Nanobody substitutions against a WYL domain-containing protein

A histidine near the end of a helix marked the site on the target, a WYL domain-containing protein, with glutamates and a loop tryptophan nearby. All structures and binding effects below were a model's predictions, plausible perhaps, but never measured.

Target sequence: MADRKRNFALEQRLRFIDFLLDHYGRLNRGALVDYFGISVPQASIDIRTYQEHAGAEQMRYDLSERCYLAEKGFKRCWP

Starting nanobody sequence: QVQLVESGGGLVQAGGTLKLSCAASGSIEDMMMLAWYRQAPGKQRELVASITGIGTTNYADSVKGRFTISKDNAENTLYLRMNSLKPEDTAVYYCKATELEGGKLSSYWGQGTQVTVSS

Predicted structure:
């Protein structure tokens, strides 16, 4: 029961990551922390989980921008 | 600790069908994600298909429409049904499971099963 609620909540956060990358081309952990009220470590876990599910080539972390950027040819996992 | 064992690989002619299984030593129902990867000779390991804990699937472009990932929580088994196989699908296929326990992310990999598609 608790694990199913956790997995559902995770899925909603993954949908939000998908939306941010599609709409803005970028995201940072702060956006997740602010919108969902989660910790920075949980935001990091969510983003790693999203990238594995969506494919590593879909996004990258940019050190100079200090955020994740959608790669050229980004495709949504939740259309 | 969860052990994963792949099976169902083999030699098949192009256009053929195979179904891979990944048997887990523990519950897969609570996994955050399950996935199939493959590695062909001389190439990097690549994601083939993934399924989230609530059942949302994703596929590499090269296999969309031909491969189907699924899981059976009661049998603790992940599946990959592969239709319309091509020689380019020849690789060792690996199953992966990811869990979150006590705030720590852990991943488990199988040993792999060989799939060879002859032209």

Numbering ran sequentially along each chain, without an antibody scheme. Initially, the nanobody's CDR2 lay against target Glu11 and His53, CDR1 reached Asp3, Leu10 and Thr49, and CDR3 met Arg6 and Glu52. Each mutant was made from, and compared with, the best sequence so far, called the working design. All substitutions were in the nanobody.

G103M, in CDR3, scored level with the starting sequence and was not kept. Glycine had only grazed target Ile45, whereas methionine rested on Pro41 and Gln42. The added contact brought no evident benefit.

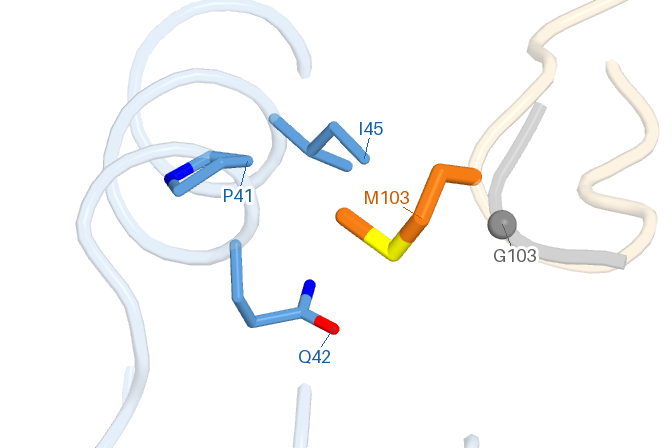
G103M beside target Pro41, Gln42 and Ile45, with the old side chain gray, the new one orange and target residues blue. Each close-up shows one of several predicted models, with close polar atoms joined by dashes; the text goes by what most predictions agree on, which may be fewer bonds.

L105V, also in CDR3, was predicted to strengthen binding and became the working design. Leucine had brushed target Ile45 and Arg48, while valine settled against Ile45. Nanobody Met32 also reached Ile45, and Asn58 gained a hydrogen bond to the backbone of target Ala54. The shorter branched side chain may have allowed a closer fit on this hydrophobic surface.

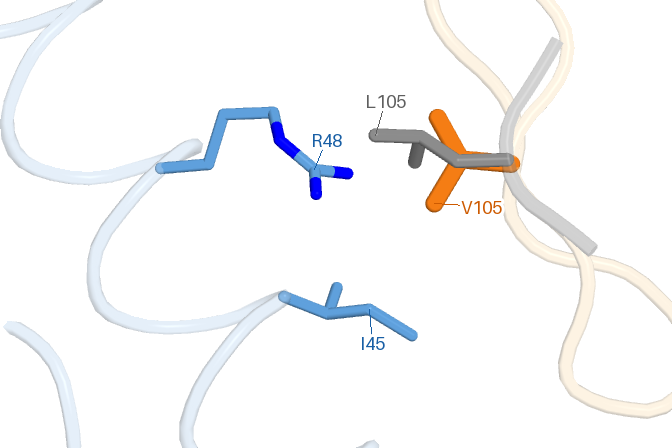
L105V with target Ile45 and Arg48.

The T57A/G103M mutant scored above the working design and replaced it. In CDR2, residue 57 remained marginal to target His53, while Met103 now covered Ile45 as well as Pro41 and Gln42. Nanobody Met33 gained contact with target Thr49, although Asn58 lost its bond to Ala54. The wider nonpolar contact may have helped, but the gain could not be assigned to either substitution.

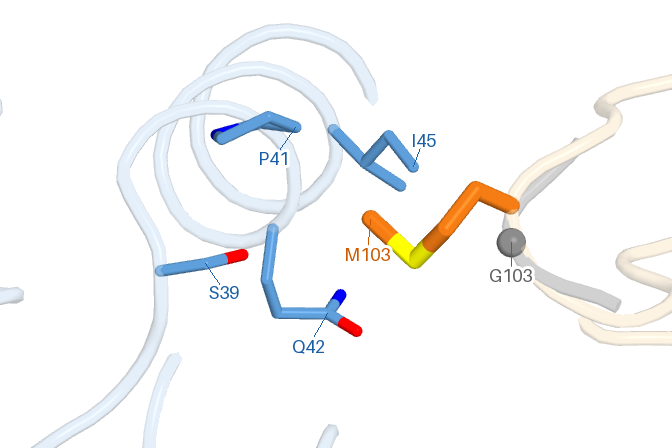
G103M with target Ser39, Pro41, Gln42 and Ile45.

I54F, in CDR2, left predicted binding essentially unchanged and was set aside. Isoleucine had lain across target Asn7, Phe8 and Glu11; phenylalanine kept Phe8 and Glu11 but left Asn7. Nanobody Met32 and Thr52 lost packing against target Thr49 and Glu11, respectively. An aromatic ring thus seemed tolerable here without being useful.

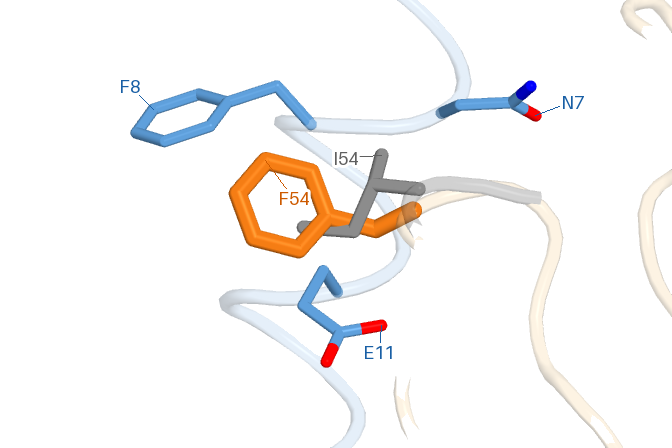
I54F with target Asn7, Phe8 and Glu11.

D30R/N58K scored far below the working design and was discarded. In CDR1, Asp30 had sat beside the like-charged target Asp3 and bonded through its backbone to Arg6. In CDR2, Asn58 had lain against target His53 and hydrogen-bonded to its backbone. The mutant could not be placed reliably, so its contacts were unknown. A long, charged lysine may have been a poor replacement for the short amide.

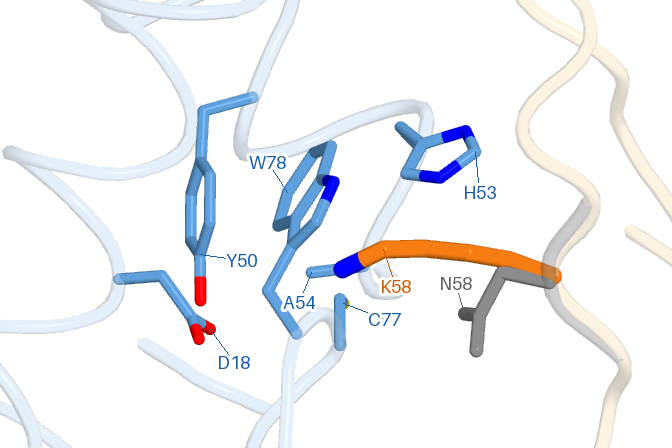
N58K, overlaid on the earlier design's pose, with target Asp18, Tyr50, His53, Ala54, Cys77 and Trp78.

The CDR1 mutant D30R/M32V/M33L was predicted to boost binding and was carried forward. Arg30 kept the backbone bond to target Arg6 and lay against Asp3, removing the like-charge pairing, though no salt bridge appeared. Val32 touched target Arg6 and Leu10, where methionine had spanned Leu10, Ile45 and Thr49. Leu33 retained Glu52 and His53 but left Thr49. Elsewhere, nanobody Leu100 reached target Ile45 and Asn58 regained its bond to Ala54. Charge relief and more compact side chains could each have contributed. Since Arg30 was accepted here, Lys58 became the likelier cause of the preceding loss.

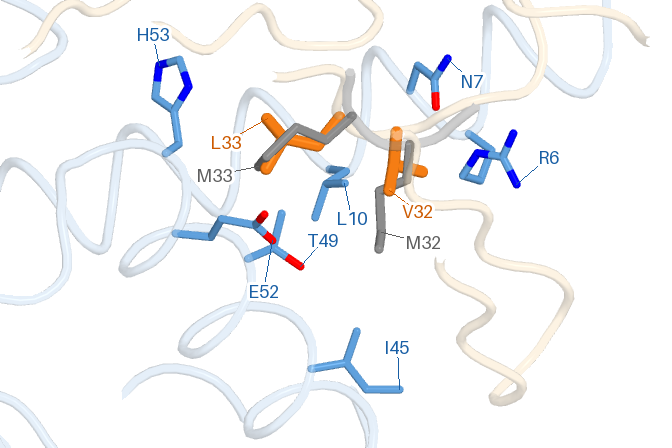
M32V and M33L with target Arg6, Asn7, Leu10, Ile45, Thr49, Glu52 and His53.

With I54F/A57T, the score was about the same, and the working design stood. Phe54 again held target Phe8 and Glu11 without Asn7, and residue 57 stayed at the fringe of His53. Nanobody Met31 lost a backbone bond to target Asn7, and Thr52 lost packing on Glu11. Restoring threonine at 57 had no apparent cost in this pairing.

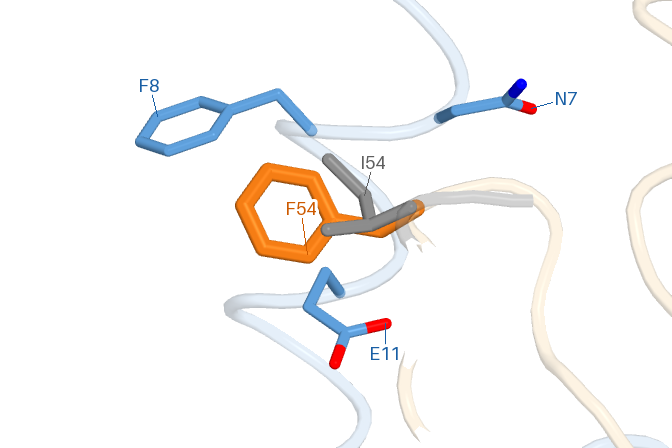
I54F next to target Asn7, Phe8 and Glu11.

R30Q/S50G/I54Q was predicted to weaken binding severely and was dropped. Arg30 had contacted target Asp3 and Arg6, and Ile54 had covered Asn7, Phe8 and Glu11. Ser50, in CDR2, had hydrogen-bonded to the side chain and backbone of target His53. No dependable complex emerged. Removing the serine hydroxyl was a plausible cause, although the glutamines could not be excluded.

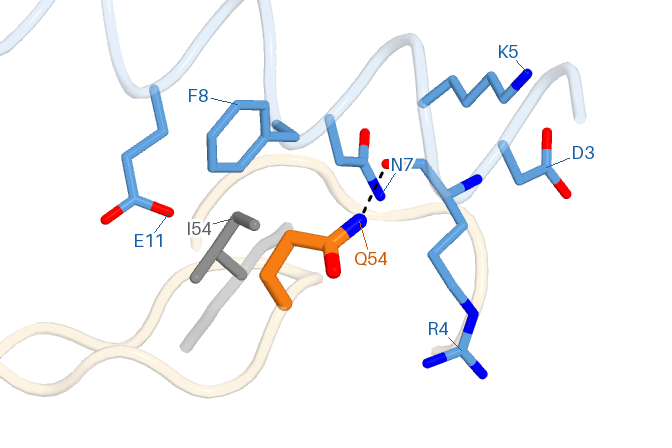
I54Q with target Asp3, Arg4, Lys5, Asn7, Phe8 and Glu11.

T52N, alone in CDR2, scored far below the working design and was rejected. Threonine had hydrogen-bonded to target Glu11 while fitting against Glu11 and His53. Asparagine instead lay on His53 and Trp78 and bonded to the Cys77 backbone, and the nanobody shifted. Its Val32 and Ile54 gained contact with target Trp78, but residues 29 to 31 lost their backbone bonds to Arg6 and Asn7. Polarity alone apparently could not replace threonine's small, branched shape and hydroxyl.

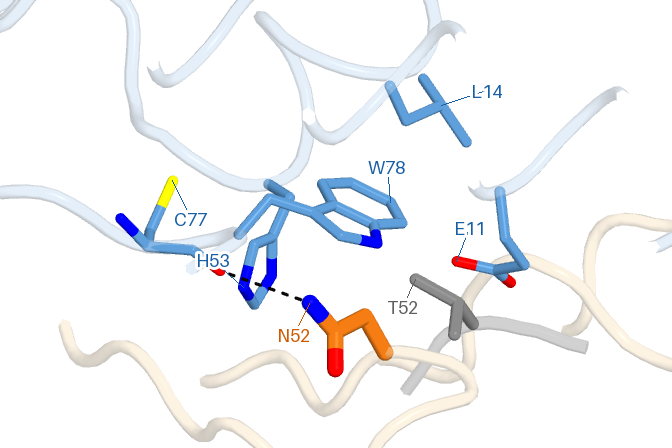
T52N with target Glu11, Leu14, His53, Cys77 and Trp78.

For S50D/I54L, the model predicted greatly diminished binding, and neither substitution was retained. The nanobody moved, and neither new residue kept a stable contact in place of the old ones with target His53, Asn7, Phe8 and Glu11. Framework Tyr37 lost its bond to target Glu52, and CDR1 lost contacts with Asp3 and Asn7. A carboxylate near this glutamate-rich surface seemed more suspect than the conservative leucine, though they were not tested separately.

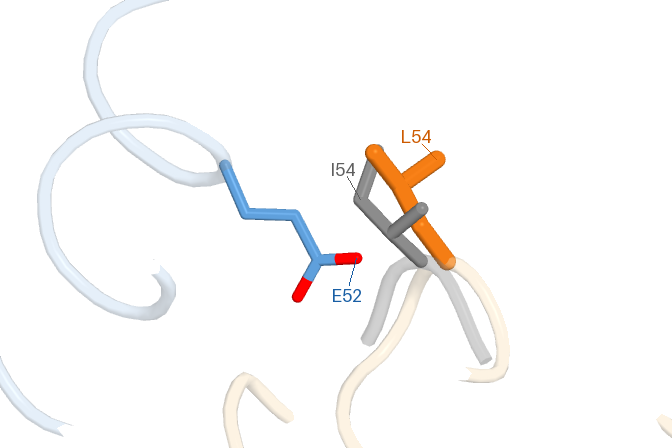
I54L with target Glu52, the old binder overlaid on the new pose.

E29T/T52V scored below the working design and was not adopted. In CDR1, Thr29 kept the backbone bond to target Asn7 and added a hydrogen bond to Asp3. Val52, similar in shape to threonine but lacking its hydroxyl, gave up target Glu11 and lay against Leu14, His53 and Trp78. The backbone of nanobody Ile54 bonded to Glu11, but Ser50 lost its packing on His53 and its bond to that residue's backbone, and Met31 lost its bond to Asn7. The missing hydroxyl was a likely, though not isolated, cause.

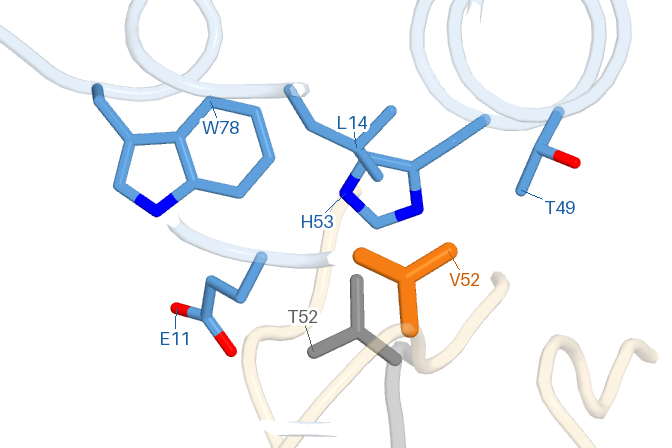
T52V with target Glu11, Leu14, Thr49, His53 and Trp78.

I54T made no appreciable difference to predicted binding, so isoleucine stayed. Threonine kept contact with target Asn7 and Glu11, lost Phe8 and formed a hydrogen bond to Glu11. The polar gain may have offset the nonpolar loss.

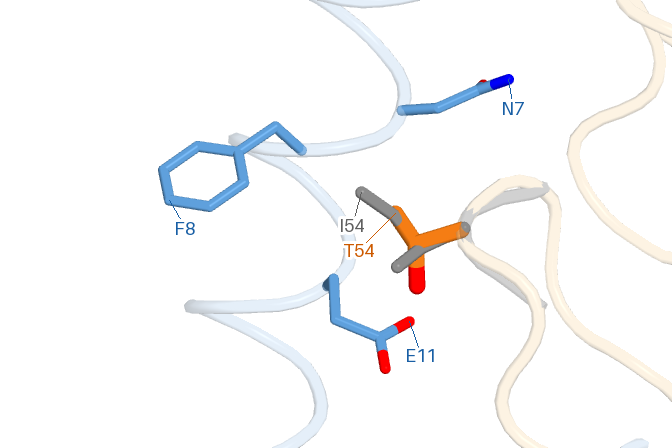
I54T with target Asn7, Phe8 and Glu11.

A sharp weakening of binding was predicted for L33D/A57T/L100F, which was abandoned. Leu33 had rested on target Glu52 and His53, and Leu100, in CDR3, had touched Ile45 and bonded through its backbone to Arg6. The mutant's placement was uncertain. Aspartate may have been repelled by Glu52, or phenylalanine may have been too bulky; the peripheral Thr57 had been tolerated before.

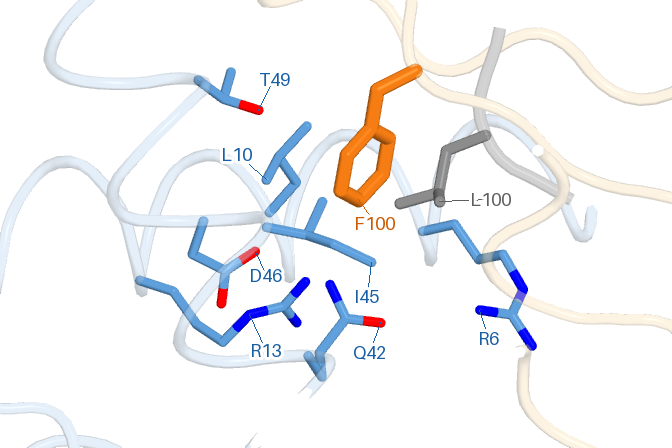
L100F with target Arg6, Leu10, Arg13, Gln42, Ile45, Asp46 and Thr49.

E29M/L33Y/N58R also scored far below the working design and was not kept. Glu29 had bound target Asn7 through its backbone, which methionine could in principle do too. Tyrosine and arginine, however, enlarged the nanobody's Leu33 and Asn58, both of which had lain against target His53. Crowding there was possible, but no trustworthy arrangement was available to confirm it.

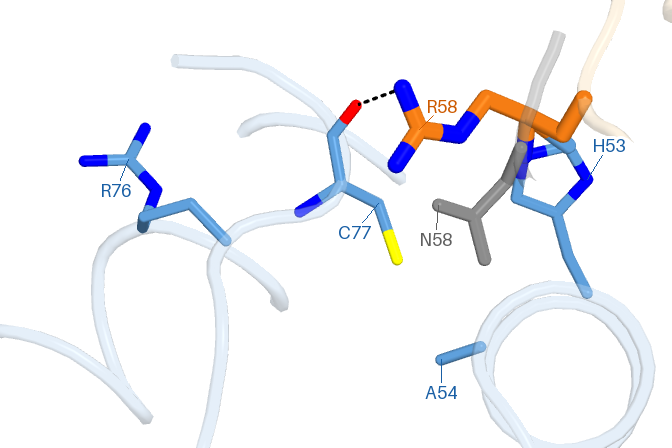
N58R with target His53, Ala54, Arg76 and Cys77.

L33N/T52Y was predicted to diminish binding greatly and was rejected. Asparagine replaced the leucine over target Glu52 and His53, and tyrosine replaced the threonine bonded to Glu11. The model found no convincing way to seat the mutant. Lost nonpolar packing, or a large ring forced between Glu11 and His53, could have been responsible.

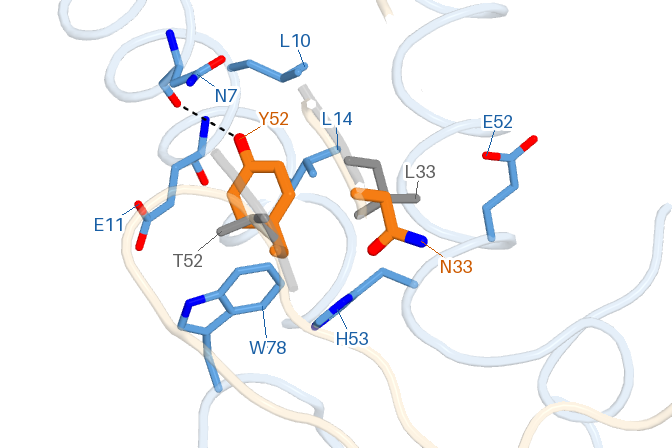
T52Y and L33N with target Asn7, Leu10, Glu11, Leu14, Glu52, His53 and Trp78.

The reversion M103G scored on a par with the working design, which kept its methionine. Glycine gave up the contacts with target Pro41 and Gln42 and only skimmed Ile45, and nanobody Asn58 lost its bond to Ala54. Met103 therefore seemed dispensable in this background, leaving the earlier gain from T57A/G103M without a clear explanation.

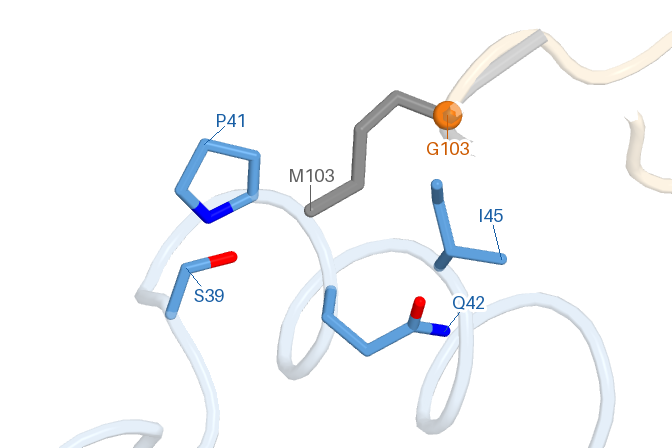
M103G with target Ser39, Pro41, Gln42 and Ile45.

S50Q/T52D scored far below the working design and was discarded. It removed the hydroxyls that had bonded to target His53 and Glu11, and no reliable complex was obtained. Glutamine may have been too long for the serine's place, while aspartate would have brought a negative charge up to Glu11.

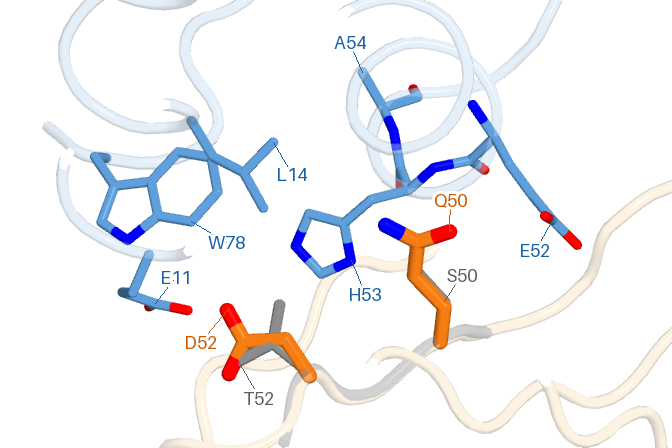
T52D and S50Q, overlaid on the earlier design's pose, with target Glu11, Leu14, Glu52, His53, Ala54 and Trp78.

The best design overall carried D30R/M32V/M33L/T57A/G103M/L105V. It scored far above the starting nanobody, and its interface was modelled with confidence.

Final nanobody sequence: QVQLVESGGGLVQAGGTLKLSCAASGSIERMVLLAWYRQAPGKQRELVASITGIGTANYADSVKGRFTISKDNAENTLYLRMNSLKPEDTAVYYCKATELEGMKVSSYWGQGTQVTVSS

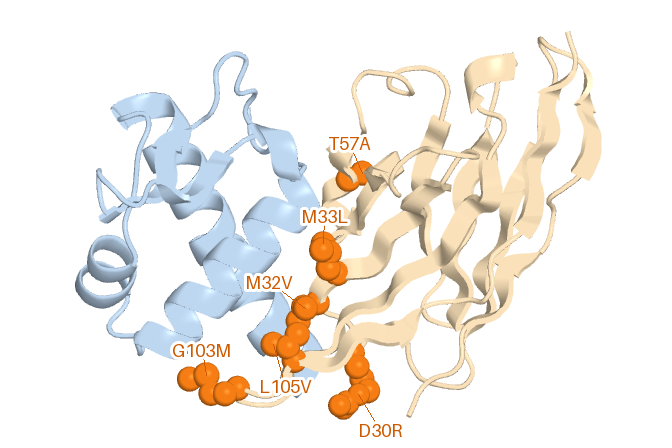
The whole final complex, with the target pale blue, the binder pale orange and side chains that differ from the start as orange spheres.

Overall, the predictions favored short polar side chains around target Glu11 and His53: nanobody Thr52 for Glu11, Ser50 for His53, and Asn58 for the backbone of His53 and Ala54. Every mutant altering one of these scored lower, although only Thr52 was changed alone. Nanobody Thr56 also bonded to Glu11, Tyr37 and Lys96 engaged target Glu52, and Asp61 paired with Lys75, but these were never varied.

Around this polar core, the predictions favored compact aliphatic residues: nanobody Val105 and Leu100 on target Ile45, Val32 on Leu10, and Leu33 over Glu52 and His53. Arg30 was part of a favored combination near target Asp3, and the CDR1 backbone bonded to Arg6 and Asn7. Nanobody position 54 accepted isoleucine, phenylalanine or threonine, and positions 57 and 103 appeared permissive. The changes to avoid, inferred mostly from combined mutants, were acidic or bulky residues at nanobody positions 33, 50 and 52, long basic residues at 58, and loss of the hydroxyl at 50 or 52.